Mutating an antibody Fv against a PemK-like protein

Target, a PemK-like protein from Hydrogenophilia: MKEGDVVLAPFRFMDRVEKKLRPCIVIEADAVSVKVVFITSRKVDRAFETEVVLSDAEARLIGLDRASRVDFAKRDRIPRCEVKKVIGNISALPKSRLAGMFRAAKAAGLYDD

Starting Fv: VH: EVQLVESGGGLIQPGGSLRLSCAASGLSISNRYMSWVRQAPGKGLEWVSVIVMFLLTVYADSVKGRFTISRDNSKNTLYLQMNSLRAEDTAVYYCARLRKTFDSWGQGTLVTVSS VL: DIQMTQSPSSLSASVGDRVTITCQASQDISRELNWYQQKPGKAPKLLIYDRSNLQTGVPSRFSGSGSGTDFTFTISSLQPEDIATYYCQQTYSVPLTFGQGTRLEIK

Predicted starting complex, target first:
Amino acid sequence: MKEGDVVLAPFRFMDRVEKKLRPCIVIEADAVSVKVVFITSRKVDRAFETEVVLSDAEARLIGLDRASRVDFAKRDRIPRCEVKKVIGNISALPKSRLAGMFRAAKAAGLYDD
Amino acid sequence: EVQLVESGGGLIQPGGSLRLSCAASGLSISNRYMSWVRQAPGKGLEWVSVIVMFLLTVYADSVKGRFTISRDNSKNTLYLQMNSLRAEDTAVYYCARLRKTFDSWGQGTLVTVSS
Amino acid sequence: DIQMTQSPSSLSASVGDRVTITCQASQDISRELNWYQQKPGKAPKLLIYDRSNLQTGVPSRFSGSGSGTDFTFTISSLQPEDIATYYCQQTYSVPLTFGQGTRLEIK
């Protein structure tokens, strides 16, 4: 697992519904854990400046099955052992799209440390 | 404190190659916005390259295809591989970190490209 | 690419003068503009970030304003140690371009 990987991981909210593997982008990885940003396929018609919407075609390039919204403000650190599967990597996206992700990540304070 | 120390500059003939290094201390360069900025003698600042998260790399048009930015997290070091050097690449090369802004700069290393 | 145009290219002023430097972006960059001071033989030093925020340790005589495409950097009362070249830089979009610089001298 490395930076830019798109992964499926269980969501650890109070919601115990077993259906809850969620797509995430790995933004940092160390020996025991990964830091991720969450992806949703809901409400993809609008985005905050901290978010990027991927079209159906763009989403499929990185292992998703439909138009999706990447939320750089919604981040968590999860154990490496809880990641179920690597499904893609964001390097498959066009360079202009990756630049859009830079804007959203900056707006979300990812570079603020 | 954060320190950035550039090295690897020198005199080289046109068409030659150099690799610049920027050793970082007081911070990890992992998942950091790291950049190279250059300044030709008597001229202004020119942004050269940046590496951000996701290993996204971006280059100024003047160096695209000739220069490669990279990092080695185990050595906490940023690199600039410069190939097919030209006289117009003669400059002091700075590495810089972005936290919100370019708030940390190295001292610079001089690259002179001359026959 | 977003082009940054500084004005003037050089200027001379007396100690105590109010000094104004402008920077124009080729497209809307919101408030995402920085100002740097560079003295001969030294690396640039950040003075102002995100249009108007003073970096720690920077004297209050330095200020920045503007938005969108037009930005202004001001020294309210010029001091001898302010002899330098000043640069604006946009941080809105890669590549993170600089203005061409303004050389400030004391009369």
């Amino acid at each position: 697992m490395k930076e830019g990987d798109v992964v499926l991981a269980p969501f650890r909210f109070m919601d115990r519904v077993e259906k809850k593997l969620r797509p995430c982008i790995v933004i940092e990885a160390d020996a025991v854990s990964v830091k991720v940003v969450f992806i949703t396929s809901r409400k993809v018609d609008r985005a905050f400046e901290t978010e990027v919407v991927l079209s159906d075609a763009e989403a499929r390039l990185i292992g998703l099955d439909r138009a999706s919204r990447v939320d750089f403000a919604k981040r968590d650190r999860i154990p490496r052992c809880e990641v179920k599967k690597v499904i893609g990597n964001i390097s498959a996206l066009p360079k202009s799209r990756l630049a859009g992700m830079f804007r959203a990540a900056k707006a979300a304070g990812l570079y603020d440390d | 404190e954060v320190q950035l120390v550039e090295s690897g500059g020198g005199l080289i003939q046109p068409g030659g190659s150099l690799r610049l290094s920027c050793a970082a201390s007081g911070l990890s360069i992992s998942n950091r916005y790291m950049s190279w900025v250059r300044q030709a003698p008597g001229k202004g600042l020119e942004w050269v390259s940046v590496i951000v998260m996701f290993l996204l790399t971006v280059y100024a048009d003047s160096v695209k295809g000739r220069f490669t930015i990279s990092r080695d997290n185990s050595k906490n070091t940023l690199y600039l591989q410069m190939n097919s050097l030209r006289a117009e690449d003669t400059a002091v090369y700075y590495c810089a970190r972005l936290r919100k802004t370019f708030d940390s700069w190295g001292q610079g290393t001089l690259v002179t490209v001359s026959s | 690419d977003i082009q940054m145009t500084q004005s003037p290219s050089s200027l001379s002023a007396s100690v105590g003068d109010r000094v104004t430097i402008t920077c124009q972006a080729s497209q809307d960059i919101s408030r995402e503009l920085n100002w740097y001071q560079q003295k001969p033989g030294k690396a640039p030093k950040l003075l102002i970030y995100d249009r108007s925020n003073l970096q720690t340790g920077v004297p209050s005589r330095f200020s920045g304003s503007g938005s969108g495409t037009d930005f202004t950097f001001t020294i309210s009362s010029l001091q001898p140690e302010d002899i330098a070249t000043y640069y604006c830089q946009q941080t809105y979009s890669v590549p993170l371009t600089f203005g061409q610089g303004t050389r400030l001298e004391i009369k």

The site combines strand residues such as Ile25 and Ile27, helical residues including Leu98, Phe102 and Arg103, and the tail from Leu110 to Asp113. Antibody residues are marked VH or VL and numbered sequentially along each chain; unmarked residues are the target's. All structures and binding effects here are computed, and none has been tested experimentally.

The starting Fv is our first lead. VH Leu55 in CDR-H2 grazes Glu3, and VL Ser93 in CDR-L3 has no stable contact. Is VH L55N/VL S93Q likely to reinforce the interaction?

Result: Yes, it is likely reinforced, and this variant becomes the current lead. VH Asn55 still only grazes Glu3, while VL Gln93 reaches Arg103. A polar neighbor for the acid and a longer reach in VL could each help.

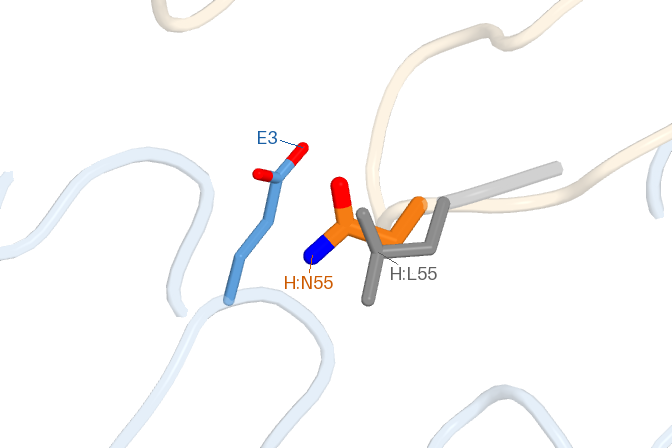
VH L55N beside Glu3, with the old side chain gray, the new one orange and target residues blue. Dashes in these pictures mark polar contacts in a single prediction; the text counts only contacts that most of the models share.

VH Met53 in CDR-H2 lies against Phe72, Ala105 and Leu110. Is it true that VH M53V would impair recognition?

Result: Not true; predicted recognition improves, and the mutation is kept. VH Val53 meets Ile27 and Leu110, and VH Val52 gains contact with Phe102. A compact, less flexible side chain may seat the loop better on this hydrophobic surface.

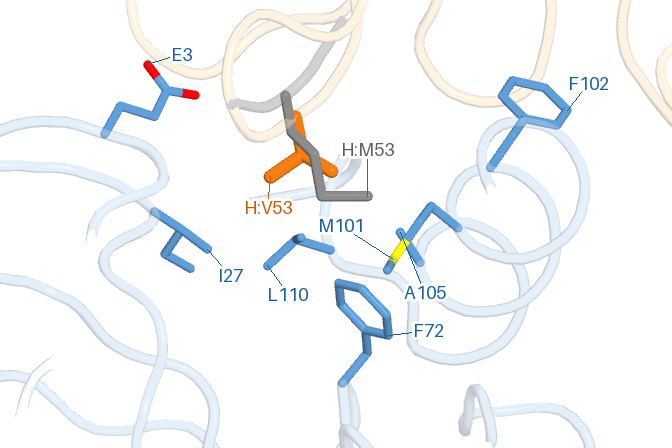
VH M53V with Ile27, Phe72, Ala105 and Leu110.

VH Ser30 in CDR-H1 brushes Glu28, and VH Leu56 in CDR-H2 rests on Leu98. What is the expected effect of VH S30Q/L56K?

Result: It is expected to diminish binding greatly. The model cannot place the complex reliably. Putting a charge against hydrophobic Leu98 is a plausible cause, although the glutamine may contribute.

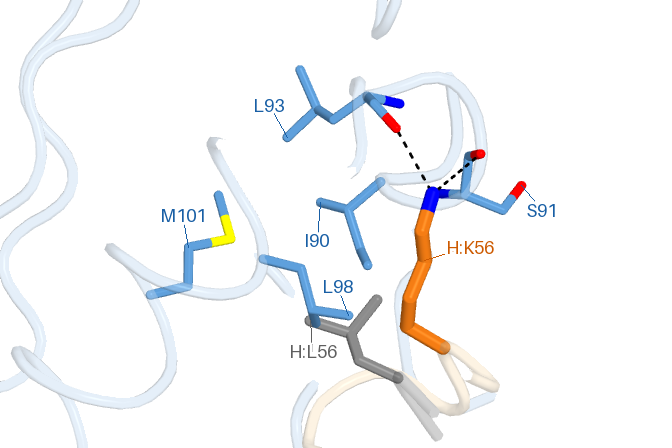
VH L56K with Ile90, Leu98 and Met101.

VH Val52 in CDR-H2 touches Phe102. Is it correct to say that VH V52I outperforms the current lead?

Result: Correct, by prediction, and it takes over as lead. VH Ile52 stays on Phe102, while VH Val53 adds Phe72 and Ala105, and VH Phe54 adds Val37. The extra carbon probably tightens the fit of the whole loop.

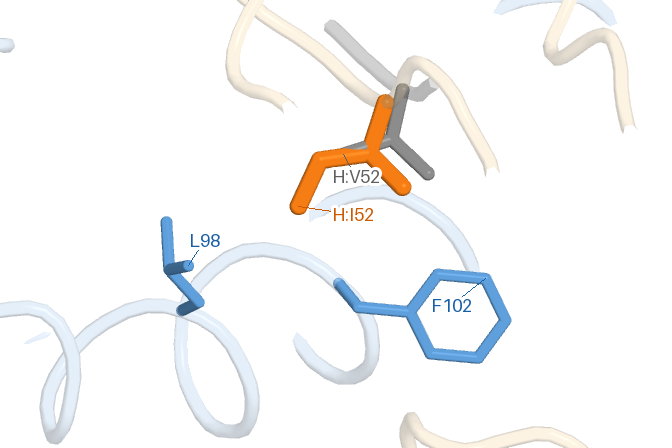
VH V52I with Leu98 and Phe102.

VH Arg99 in CDR-H3 only skims Tyr111, Asp112 and Asp113. Compared with the current lead, does VH R99Y improve binding?

Result: No, predicted binding declines. VH Tyr99 lies against Lys106, Tyr111 and Asp112, hydrogen-bonding to the last, and VH Lys100 gains a salt bridge to Asp112. However, VH Val53 loses Met101 and Ala105, so the gains at the tail may cost hydrophobic fit elsewhere.

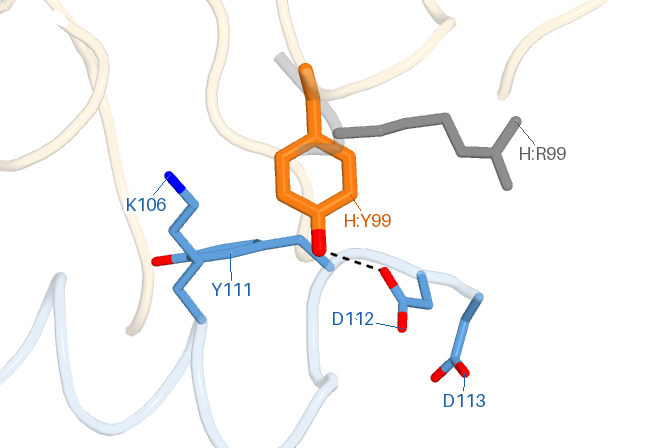
VH R99Y with Lys106, Tyr111, Asp112 and Asp113.

VH Val58 in CDR-H2 contacts Leu98, and VL Tyr92 in CDR-L3 leans on Arg103. Is VH V58K/VL Y92R likely to reinforce the interaction?

Result: No, it is likely undermined. VH Lys58 finds no lasting partner, and VL Arg92 brings a positive charge close to Arg103. Lost nonpolar contact, repulsion or both could be responsible.

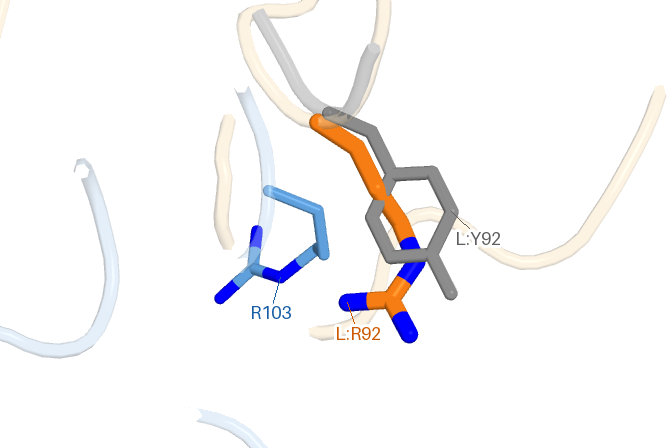
VL Y92R beside Arg103.

VH Arg32 in CDR-H1 forms a salt bridge with Asp113, and VL Gln93 touches Arg103. Would VH R32Q/VL Q93E impair recognition?

Result: No, predicted recognition stays about steady, and the lead is unchanged. VH Gln32 lets go of the target, while VL Glu93 forms a salt bridge with Arg103. The two changes may cancel, or neither may matter much.

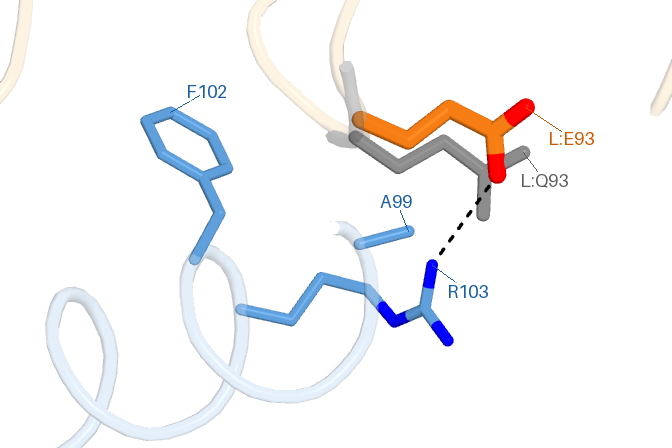
VL Q93E with Ala99, Phe102 and Arg103.

VH Tyr33 in CDR-H1 sits against Phe102 and Tyr111. What effect should we expect from VH Y33E?

Result: It is expected to diminish binding sharply. VH Glu33 touches the same residues, but VH Val53 loses Met101 and Ala105. A carboxylate probably pays heavily for giving up water among aromatic rings.

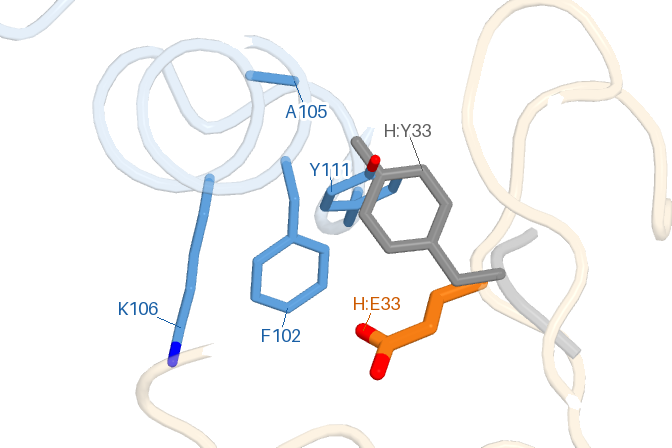
VH Y33E with Phe102 and Tyr111.

VH Tyr33 still meets those rings in the lead, and VL Thr91 in CDR-L3 hydrogen-bonds to Lys106 through both backbone and side chain. Does VH Y33F/VL T91Y outperform the current lead?

Result: No, it is predicted to underperform. VH Phe33 keeps both aromatic partners. VL Tyr91 retains the backbone bond but trades the side-chain bond for simple contact with Lys106, which may be the cost.

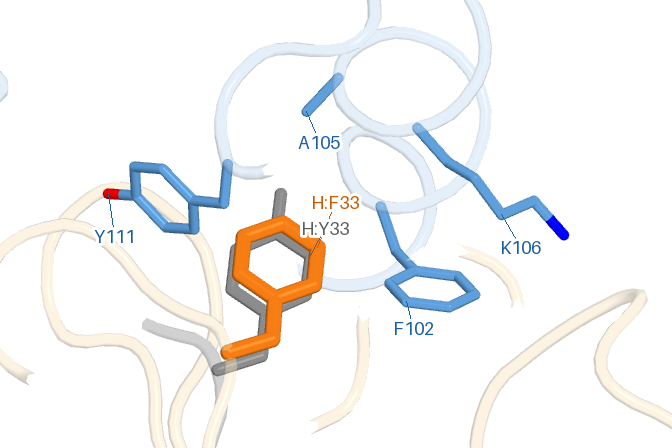
VH Y33F, paired with a VL mutation, near Phe102, Lys106 and Tyr111.

Now only the hydroxyl of VH Tyr33 is removed, beside Phe102 and Tyr111. Does VH Y33F alone improve on the current lead?

Result: No, predicted binding is on a par, so tyrosine stays. VH Phe33 holds both contacts and adds Ala105. The ring seems to matter more than the hydroxyl, and the previous decline points to VL T91Y.

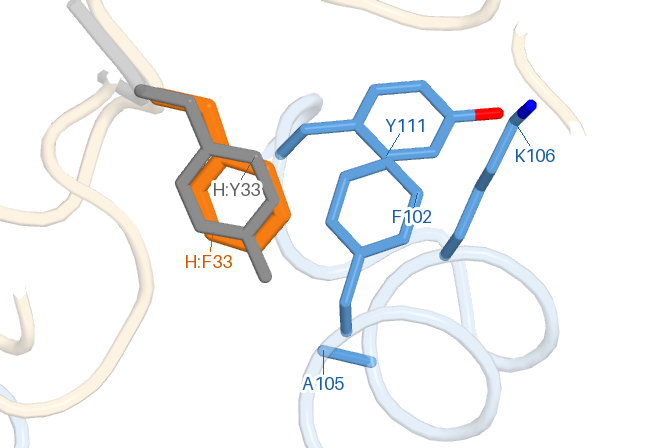
VH Y33F alone, with Phe102, Ala105 and Tyr111.

VH Ile52 rests against Phe102. Is VH I52Y likely to reinforce the interaction?

Result: No, it is likely left much as is, and isoleucine stays. VH Tyr52 keeps Phe102 and hydrogen-bonds to the backbone of Leu98, while neighboring contacts shift. There appears to be room for a ring, without net benefit.

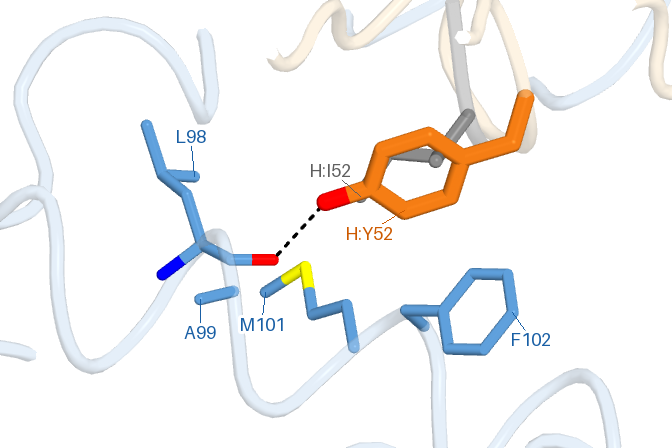
VH I52Y with Leu98 and Phe102.

VL Leu96 in CDR-L3 also touches Phe102. Is it true that VL L96W would impair recognition?

Result: True, predicted recognition is severely impaired. No dependable binding arrangement emerges, so contacts cannot explain the loss. Tryptophan may simply be too bulky here.

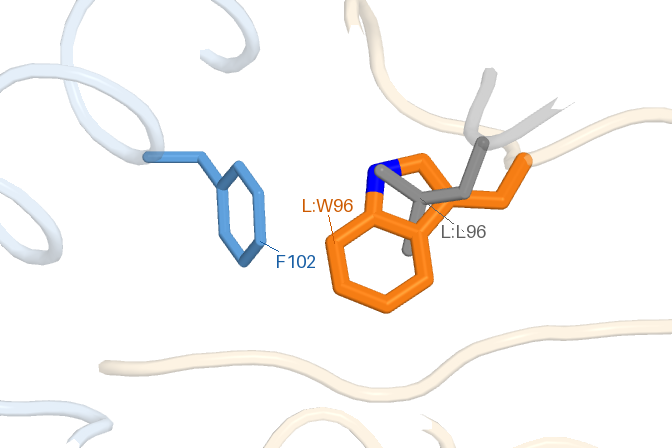
VL L96W beside Phe102.

VH Arg99 skims the tail, and VL Val94 in CDR-L3 contacts Ala99 and Phe102. What is the expected effect of VH R99Y/VL V94P?

Result: It is expected to enhance binding, and the pair is carried forward. VH Tyr99 makes the same contacts as before, and VL Pro94 touches Phe102. New hydrogen bonds link VH Asn73 to Glu3 and VH Arg97 to the Tyr111 backbone. Since VH R99Y alone fares worse, proline makes the difference in this pairing, perhaps by stiffening CDR-L3. Its effect without the tyrosine is unknown.

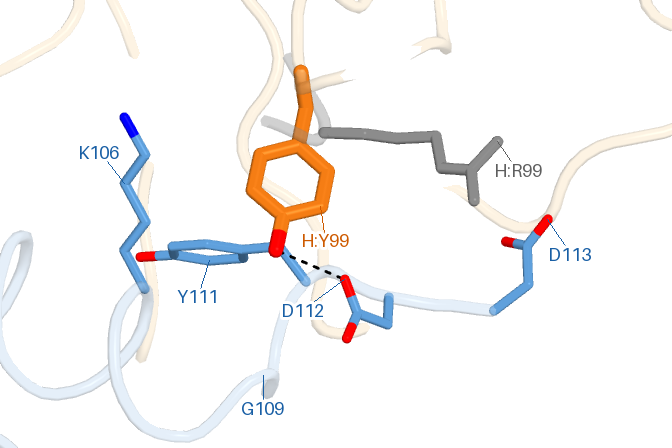
VH R99Y, paired with a VL mutation, near Lys106, Tyr111 and Asp112.

VH Leu56 now contacts Ile90, Ser91 and Leu98. Is it correct that VH L56T outperforms the current lead?

Result: Incorrect; it is predicted to underperform. VH Thr56 hardly reaches Ile90 and Leu98, and VH Val53 shifts off Phe72 and Leu110. This patch seems to prefer a larger nonpolar side chain, consistent with the earlier lysine variant.

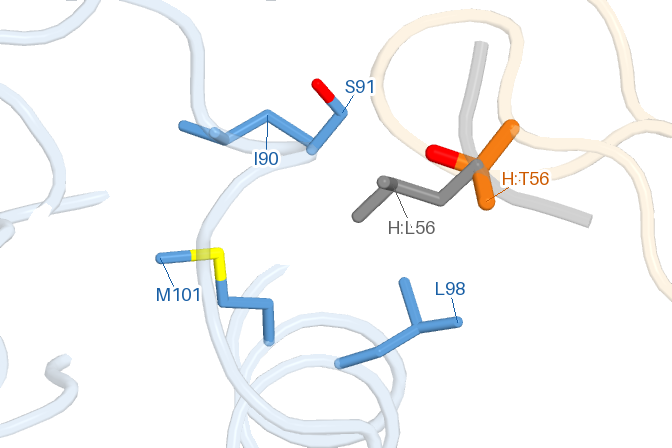
VH L56T with Ile90, Ser91 and Leu98.

VH Phe54 in CDR-H2 nestles among Gly4, Ile25, Val26, Ile27, Val37, Phe72, Ile90 and Met101, while VH Tyr99 holds Lys106, Tyr111 and Asp112. Does VH F54L/Y99I improve on the current lead?

Result: No, predicted binding declines steeply. VH Leu54 loses Gly4, Val26, Val37 and Met101, and VH Ile99 merely brushes Tyr111. An underfilled pocket and a released tail could both contribute.

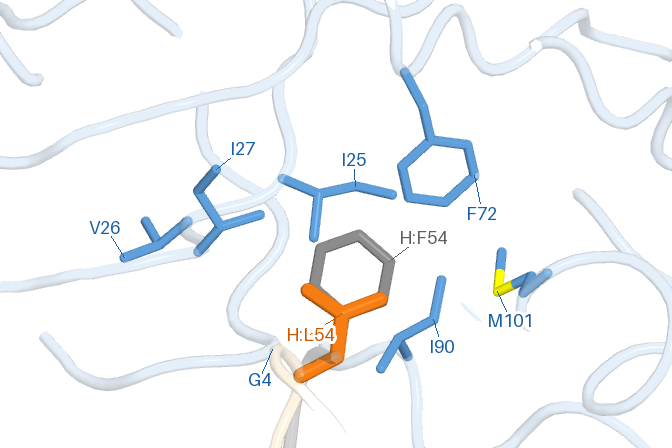
VH F54L with Ile25, Ile27, Phe72, Ile90 and Met101.

The best design overall carries VH V52I/M53V/L55N/R99Y and VL S93Q/V94P. It is predicted to bind far better than the starting Fv, and its interface is modeled with confidence.

Final Fv: VH: EVQLVESGGGLIQPGGSLRLSCAASGLSISNRYMSWVRQAPGKGLEWVSVIIVFNLTVYADSVKGRFTISRDNSKNTLYLQMNSLRAEDTAVYYCARLYKTFDSWGQGTLVTVSS VL: DIQMTQSPSSLSASVGDRVTITCQASQDISRELNWYQQKPGKAPKLLIYDRSNLQTGVPSRFSGSGSGTDFTFTISSLQPEDIATYYCQQTYQPPLTFGQGTRLEIK

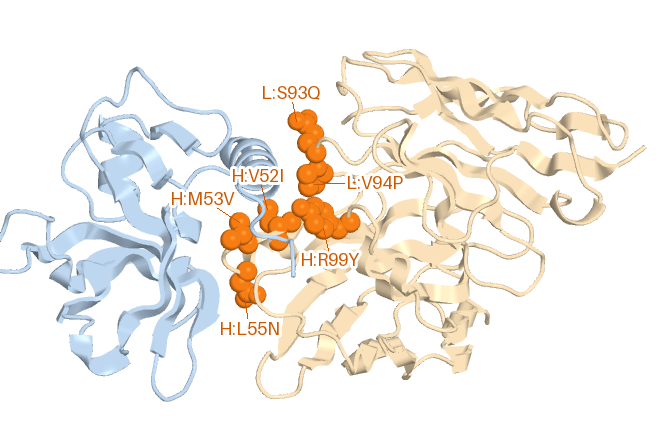
The final complex, with the target pale blue, the Fv pale orange and mutated side chains as orange spheres.

The predictions favor a hydrophobic center built on CDR-H2. They support compact valine at VH 53, leucine at VH 56 against Ile90 and Leu98, and isoleucine or tyrosine at VH 52. Phenylalanine at VH 54 fills the pocket around Ile25 and Ile27, though it is never changed alone. Around Phe102, they favor an aromatic ring at VH 33, leucine at VL 96, and proline at VL 94 when paired with VH Tyr99.

At the rim, the favored design offers polar partners: VH Asn55 and Arg71 for Glu3, VL Thr91 and Glu32 for Lys106, VL Gln93 for Arg103, and VH Arg32, Arg97 and Lys100 for the acidic tail.

The predictions argue against glutamate at VH 33, a small polar residue at VH 56, and added bulk at VL 91 or 96. Positive charges near Leu98 or Arg103 are also suspect, on evidence from paired mutations. An extra hydrogen bond or salt bridge does not by itself ensure better predicted binding.